Nanobody design against a Mycoplasmatota Smr domain-containing protein

The binder covers a largely helical surface of an Smr domain-containing protein from Mycoplasmatota, where hydrophobic side chains are bordered by acidic ones. All binding outcomes here are predictions drawn from modelled structures of the complex, and nothing has been measured.

Target sequence: MRFKIDLHGYNVEQALSKLILGLFQAKEQDYDYLEIITGKGTGAMQVTVEQFLEDENLEYYIEREGCYIVNLSYYGDSDYID

Starting nanobody: EVQLQASGGGFVQPGGSLRLSCAASGSTSSSRLIGWFRQAPGKEREFVSAIYNGRIPLSYYADSVKGRFTISRDNSKNTVYLQMNSLRAEDTATYYCAPYASALFRSSRDYWGQGTQVTVSS

Here is the predicted structure of the unmutated complex.
């Protein structure tokens, strides 16, 4: 199940707040995936999302233009799985 | 590699206050989002608070500490603070600070280190 963050219509500062809040909520609700929607043709927002994920060391996969998927369960540092 | 060191813990009575500090020991860090976490004996580590270092700082709190704890940052010292007021027995734990996003999912003792002990007598 994916925790969805839709960034349509927000400026960069609002988008960062939604990303940060979405991480809290996805962890609190035990979601395995984060889905981040920027929309098509949103280059500045796409760069913003990519920069945030890279700065925070979250690997992502682009499912389609303007849709970023992060596997949250992958980042456990258990000795048995990593 | 940047290591974050939590300090400022101690023994306090219920209703008291403490201020914890989180200081970087290295010269580089890419993360703008620093979080406080805590772990009581026999319990899983839990999120306490986080602060985002942007043009306008954004702060987040677990429901259990809202209104009692305040997170802040002093950029001149590259230090994040957690002001803890109205302390309760259930706040007794070892407190840790770390880059928030990567720390949300880390469980290794080597990653978390020693932390700083807060003990609230009841």

Residues are numbered sequentially along each chain, without an antibody scheme. Initially, the binder's CDR2 and nearby framework cover target L16, I20 and F24, CDR1 hydrogen bonds to target D55 and E56, and CDR3 reaches target K27, Y75 and D77. Each trial mutates the parent, the best design so far.

Trial 1. R to K at position 32 in CDR1, together with R to Y at position 106 in CDR3, produces predicted binding about equivalent to the parent's. K32 keeps the backbone hydrogen bond to target E56 and adds a salt bridge to D55. R106 only grazes target Y75 and D77, and tyrosine finds no steady partner. The separate effects are unknown, and neither mutation is kept.

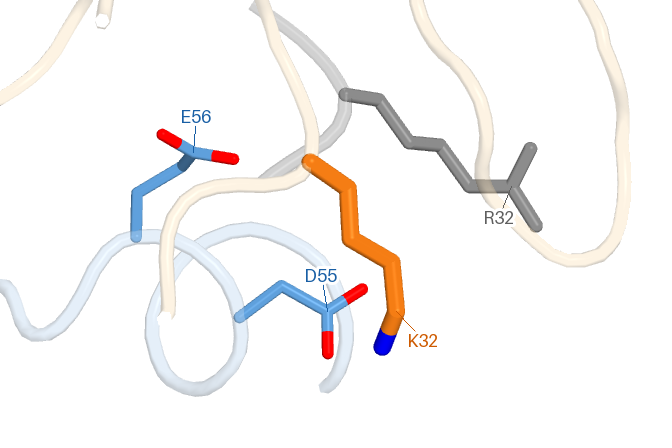
R to K at position 32 beside target D55 and E56, with the old side chain gray, the new one orange and target residues blue. Only one of the repeated predictions is pictured each time, with dashes for its possible hydrogen bonds; the discussion ignores those that don't recur across predictions.

Trial 2. For the binder carrying R to G at position 106, predicted association is favored over the parent. Glycine hardly touches the target, but binder A101 and S102 now pack on target Y75, and binder F105 on L23. Removing a long, little-used side chain may let CDR3 settle closer. This becomes the parent.

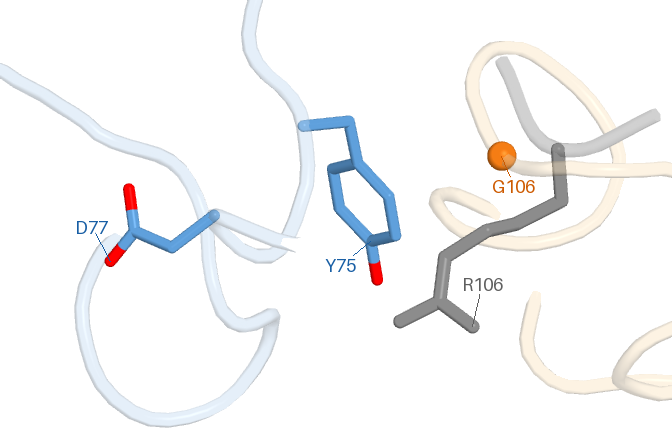
R to G at position 106 near target Y75 and D77.

Trial 3. The calculations indicate that Y to F at position 100 in CDR3 favors complex formation. The ring gives up a hydrogen bond to the backbone of target I20, keeps its packing on I20 and L23, and adds F24. The pose shifts, drawing CDR2 onto target L16 and D55 while CDR1 loses hydrogen bonds to the D55 backbone. A nonpolar ring seems to suit this hydrophobic patch, and F100 is carried forward.

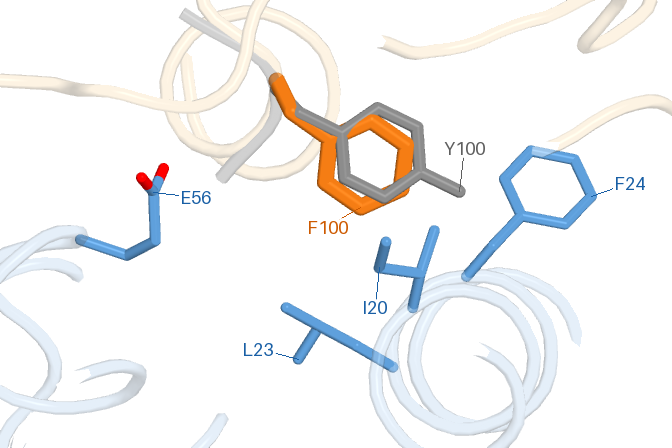
Y to F at position 100 with target I20, L23, F24 and E56.

Trial 4. G to N at position 54 in CDR2 gives much looser predicted binding. Both residues merely brush target D55, yet the pose moves, and binder R32 loses its salt bridge to D55 and S31 its hydrogen bond to E56. Glycine may allow a loop shape that asparagine disturbs, and it stays.

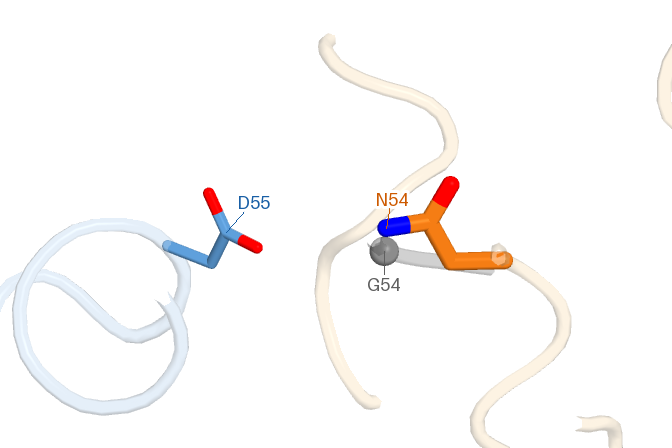
G to N at position 54 near target D55.

Trial 5. With L to H at position 33 in CDR1, predicted association is strongly disfavored. Leucine packs on target I20, F52 and E56, and its backbone hydrogen bonds to E56. The mutant has no reliable modelled pose to inspect, but a polar ring plausibly fits this greasy spot badly. L33 is retained.

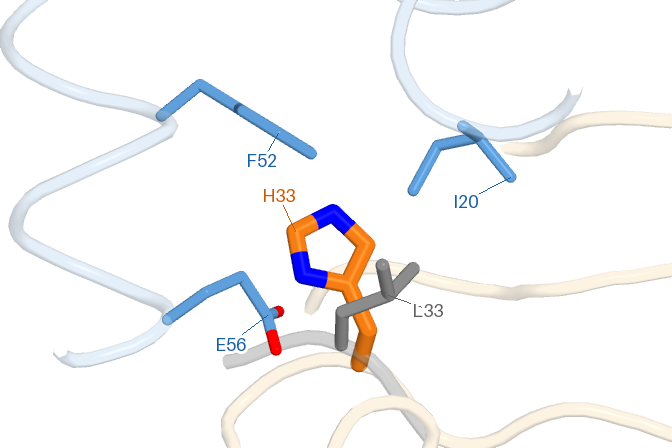
L to H at position 33 with target I20, F52 and E56.

Trial 6. S to Q at position 30 in CDR1 is computed to be roughly neutral toward complex formation. Serine has only a glancing contact with target D55, and glutamine makes no lasting one, as might be expected at the rim of the interface. The parent stands.

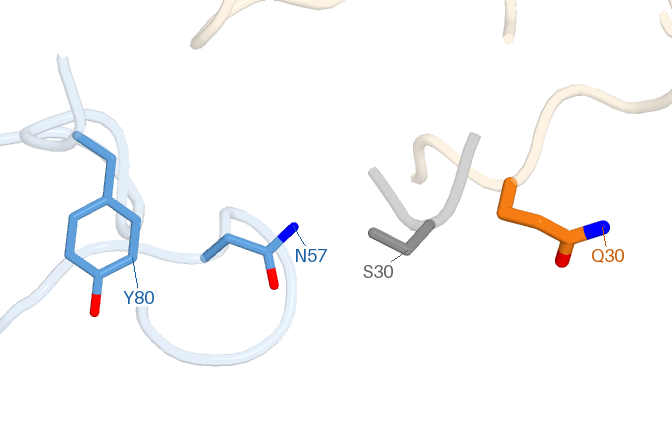
S to Q at position 30 near target N57 and Y80.

Trial 7. S to A at position 102 in CDR3 loosens predicted binding. Serine has no steady contact in this parent, whereas alanine packs on target Y75 and hydrogen bonds to it through the backbone. However, the pose shifts, and binder L33, F47 and Y52 lose contacts with target E56, I20 and D55, respectively. Those losses may outweigh the gains, and the mutation is set aside.

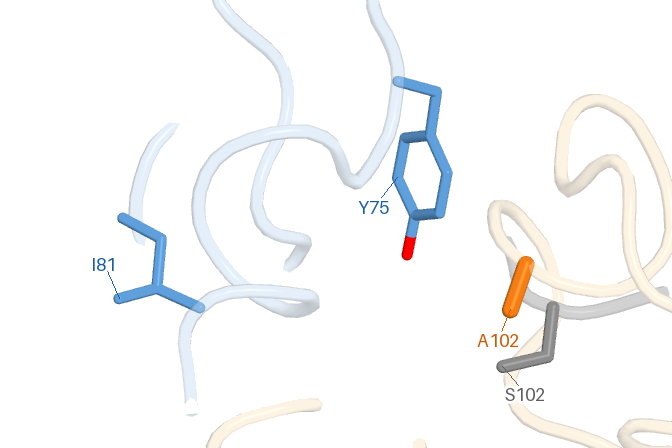
S to A at position 102 near target Y75 and I81.

Trial 8. For F to L at position 105 in CDR3, modelled association is heavily disfavored. Phenylalanine spans target K27, L58, L72 and Y75, while leucine reaches only K27 and L72, and some CDR2 packing also goes. The site appears to need the breadth of the ring, so F105 stays.

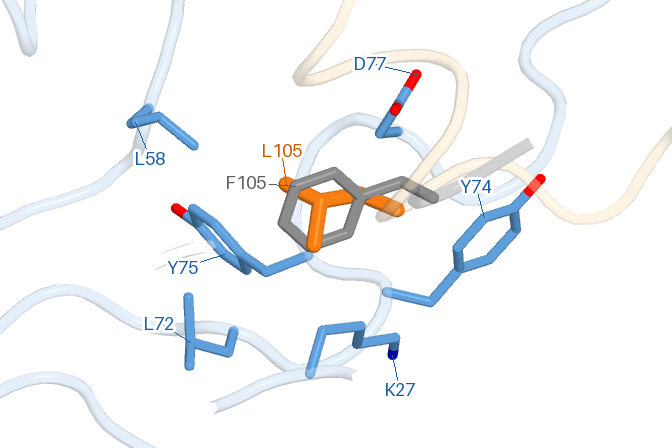
F to L at position 105 with target K27, L58, L72 and Y75.

Trial 9. The calculations indicate that A to L at position 101 in CDR3 disfavors complex formation. Leucine extends alanine's contact with target Y75 to L23, E56 and L58, but binder F100 comes off L23 and binder F47 off I20. Leucine may be large enough to displace its neighbors, and it is not adopted.

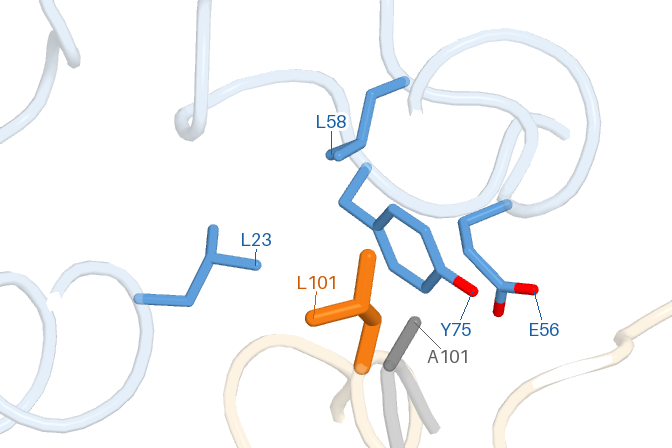
A to L at position 101 with target L23, E56, L58 and Y75.

Trial 10. I to V at position 56 in CDR2 yields about equivalent predicted binding. Both side chains pack on target V12 and L16, so the extra carbon of isoleucine seems dispensable. Binder S102 also gains a hydrogen bond to target Y75. The parent is unchanged.

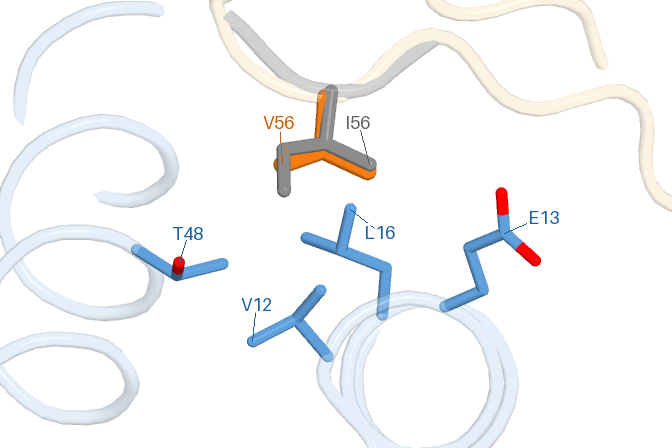
I to V at position 56 with target V12, E13 and L16.

Trial 11. With F to Y at position 105, predicted association falls below the parent's. In a shifted pose, the ring leaves target K27, L72 and Y75, keeps L58, and hydrogen bonds to the backbones of E59 and N71. Binder Y52 loses its hydrogen bond to target D55. The hydroxyl may pull the ring from its nonpolar seat, and phenylalanine is kept.

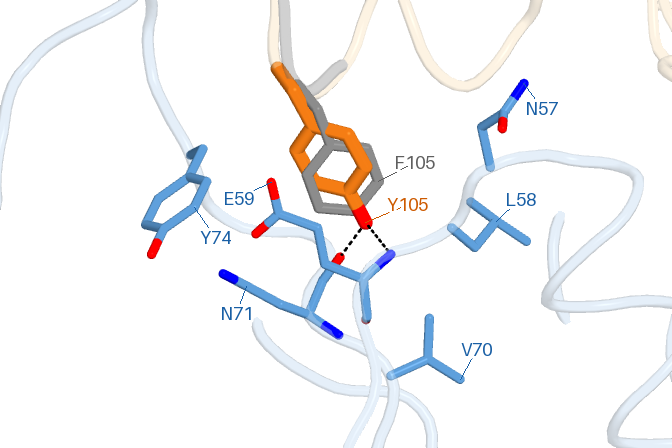
F to Y at position 105 near target L58, E59 and N71, with the old binder laid onto the new pose.

Trial 12. F to V at position 105 is computed to disfavor complex formation sharply. Valine holds target L58 and L72 but misses K27 and Y75, and the pose moves. Like leucine, it probably covers too little of this site. The parent remains.

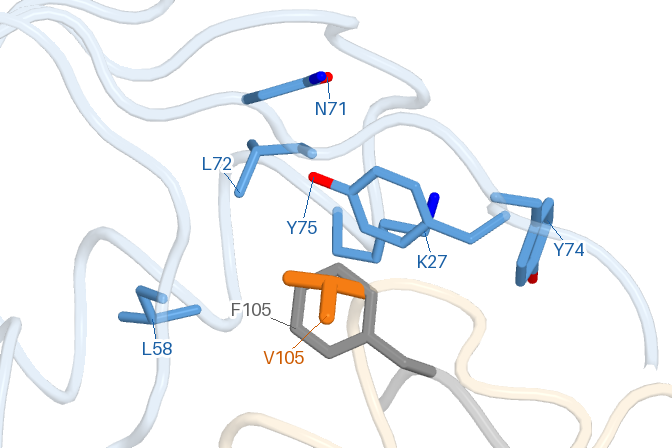
F to V at position 105 with target K27, L58, L72 and Y75.

Trial 13. R to H at position 32 produces far looser predicted binding. In this parent, arginine forms a salt bridge with target D55 and a backbone hydrogen bond to E56. Histidine, shorter and mostly uncharged, only packs on D55. Since lysine preserves both interactions in trial 1, reach and positive charge likely matter. R32 stays.

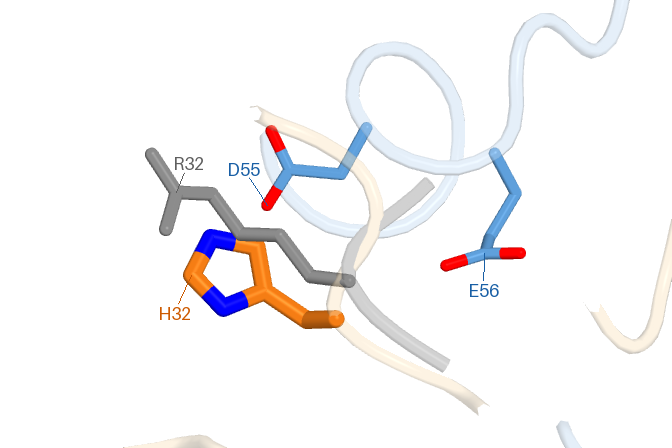
R to H at position 32 beside target D55 and E56.

Trial 14. For the binder carrying L to I at position 58 in CDR2, predicted association is favored. Isoleucine keeps the packing on target E13 and L16 and trades S17 for I20. Branching nearer the backbone apparently points it toward a more hydrophobic partner. This design becomes the parent.

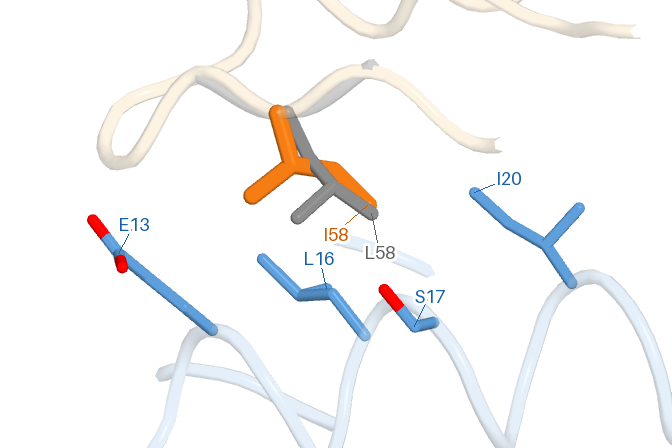
L to I at position 58 with target E13, L16, S17 and I20.

Trial 15. The calculations indicate that Y to I at position 52 in CDR2 strongly disfavors complex formation. Tyrosine packs on target L16, F52 and D55 and hydrogen bonds to D55, while isoleucine holds none of these. The pose shifts, and binder I56 leaves target V12 and L16. Ring and hydroxyl may both contribute, and Y52 is retained.

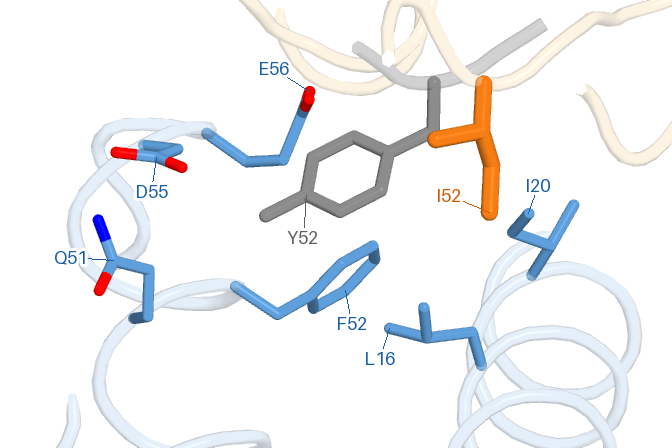
Y to I at position 52 with target L16, F52 and D55.

Trial 16. A to V at position 101, combined with S to A at position 102, gives tighter predicted binding. V101 adds target E56 and L58 to its Y75 contact, and A102 packs on Y75. Binder S108 and Y111 gain hydrogen bonds to target D77, and binder S29 meets Y80. Valine may fill space without the crowding suspected for leucine. However, it is untested alone, and A102 alone fares worse in an earlier parent, so the credit belongs to the pair. Both are carried forward.

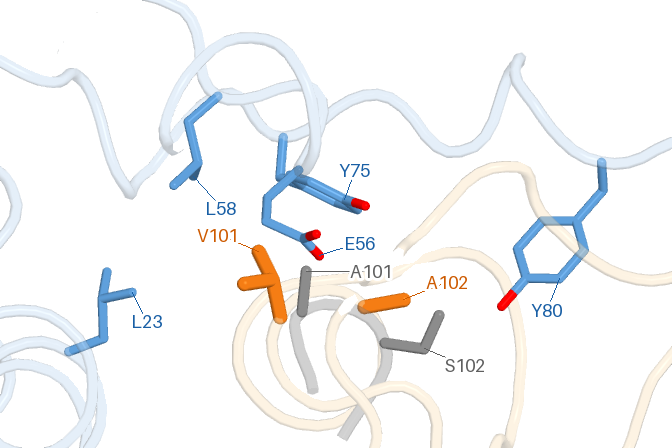
A to V at position 101 and S to A at position 102 with target E56, L58, Y75 and Y80.

Trial 17. With A to M at position 50 in CDR2, modelled association is strongly disfavored. Methionine packs on target I20, which alanine only skims, but the binder's framework residues F47 and F37 lose I20 and F24, respectively. The longer side chain may prop the surfaces apart. A50 stays.

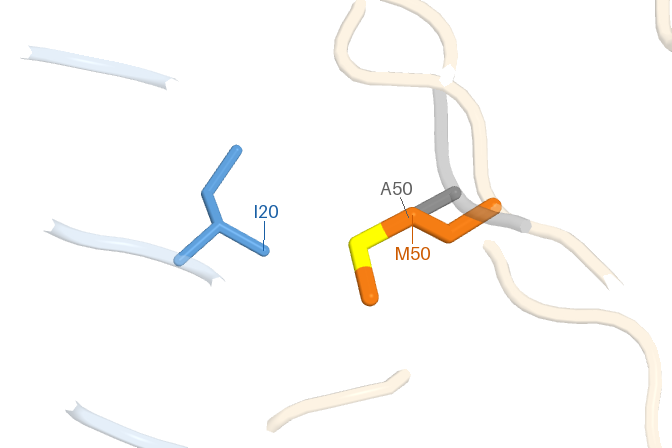
A to M at position 50 beside target I20.

Trial 18. S to A at position 107, together with R to N at position 109, both in CDR3, is computed to disfavor complex formation greatly. The original residues lightly touch target D77, and their replacements make no steady contact. Framework packing on target I20 and F24 is also lost. Removing a positive charge near acidic residues may contribute, but such faint contacts do not explain so large a drop. Neither mutation is kept.

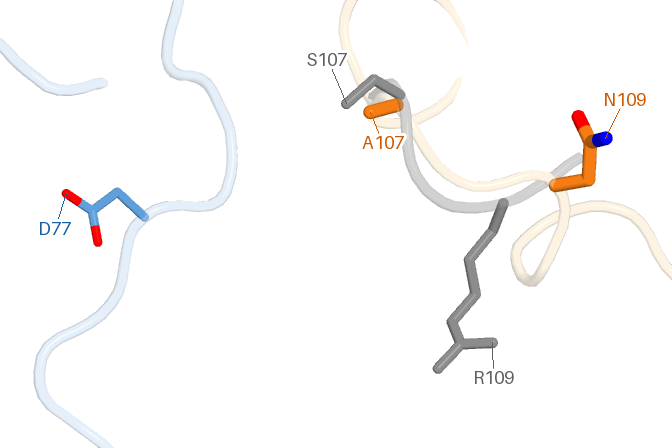
S to A at position 107 and R to N at position 109 near target D77.

The best design comes from trial 16 and differs from the start by I58, F100, V101, A102 and G106. It has a confidently modelled interface and is predicted to bind far better than the starting nanobody.

Final design: EVQLQASGGGFVQPGGSLRLSCAASGSTSSSRLIGWFRQAPGKEREFVSAIYNGRIPISYYADSVKGRFTISRDNSKNTVYLQMNSLRAEDTATYYCAPFVAALFGSSRDYWGQGTQVTVSS

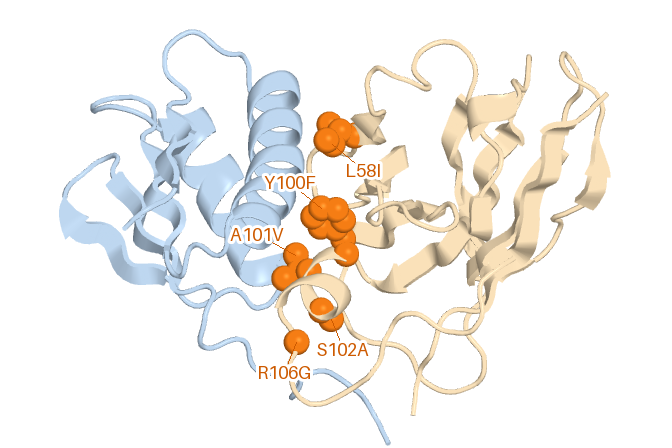
The whole final complex, with the target pale blue, the binder pale orange and side chains that differ from the start as orange spheres.

The predictions favor close nonpolar packing across target L16, I20, L23 and F24. On the binder, that means leucine at 33, isoleucine or valine at 56, isoleucine at 58 and phenylalanine at 100, with a small residue at 50 apparently leaving room for framework F37 and F47. Around target L58, L72 and Y75, they favor binder F105 over every replacement tried, along with the V101 and A102 pair and glycine at 106.

At the acidic border, they favor a long, positive side chain at binder position 32 and tyrosine at 52, both engaging target D55, with binder S108 and Y111 hydrogen bonding to target D77. They disfavor histidine at binder positions 32 and 33, asparagine for glycine at 54, methionine at 50, leucine at 101 and the joint replacement of S107 and R109. On this surface, a new local contact tends not to pay when it costs the established packing on target I20.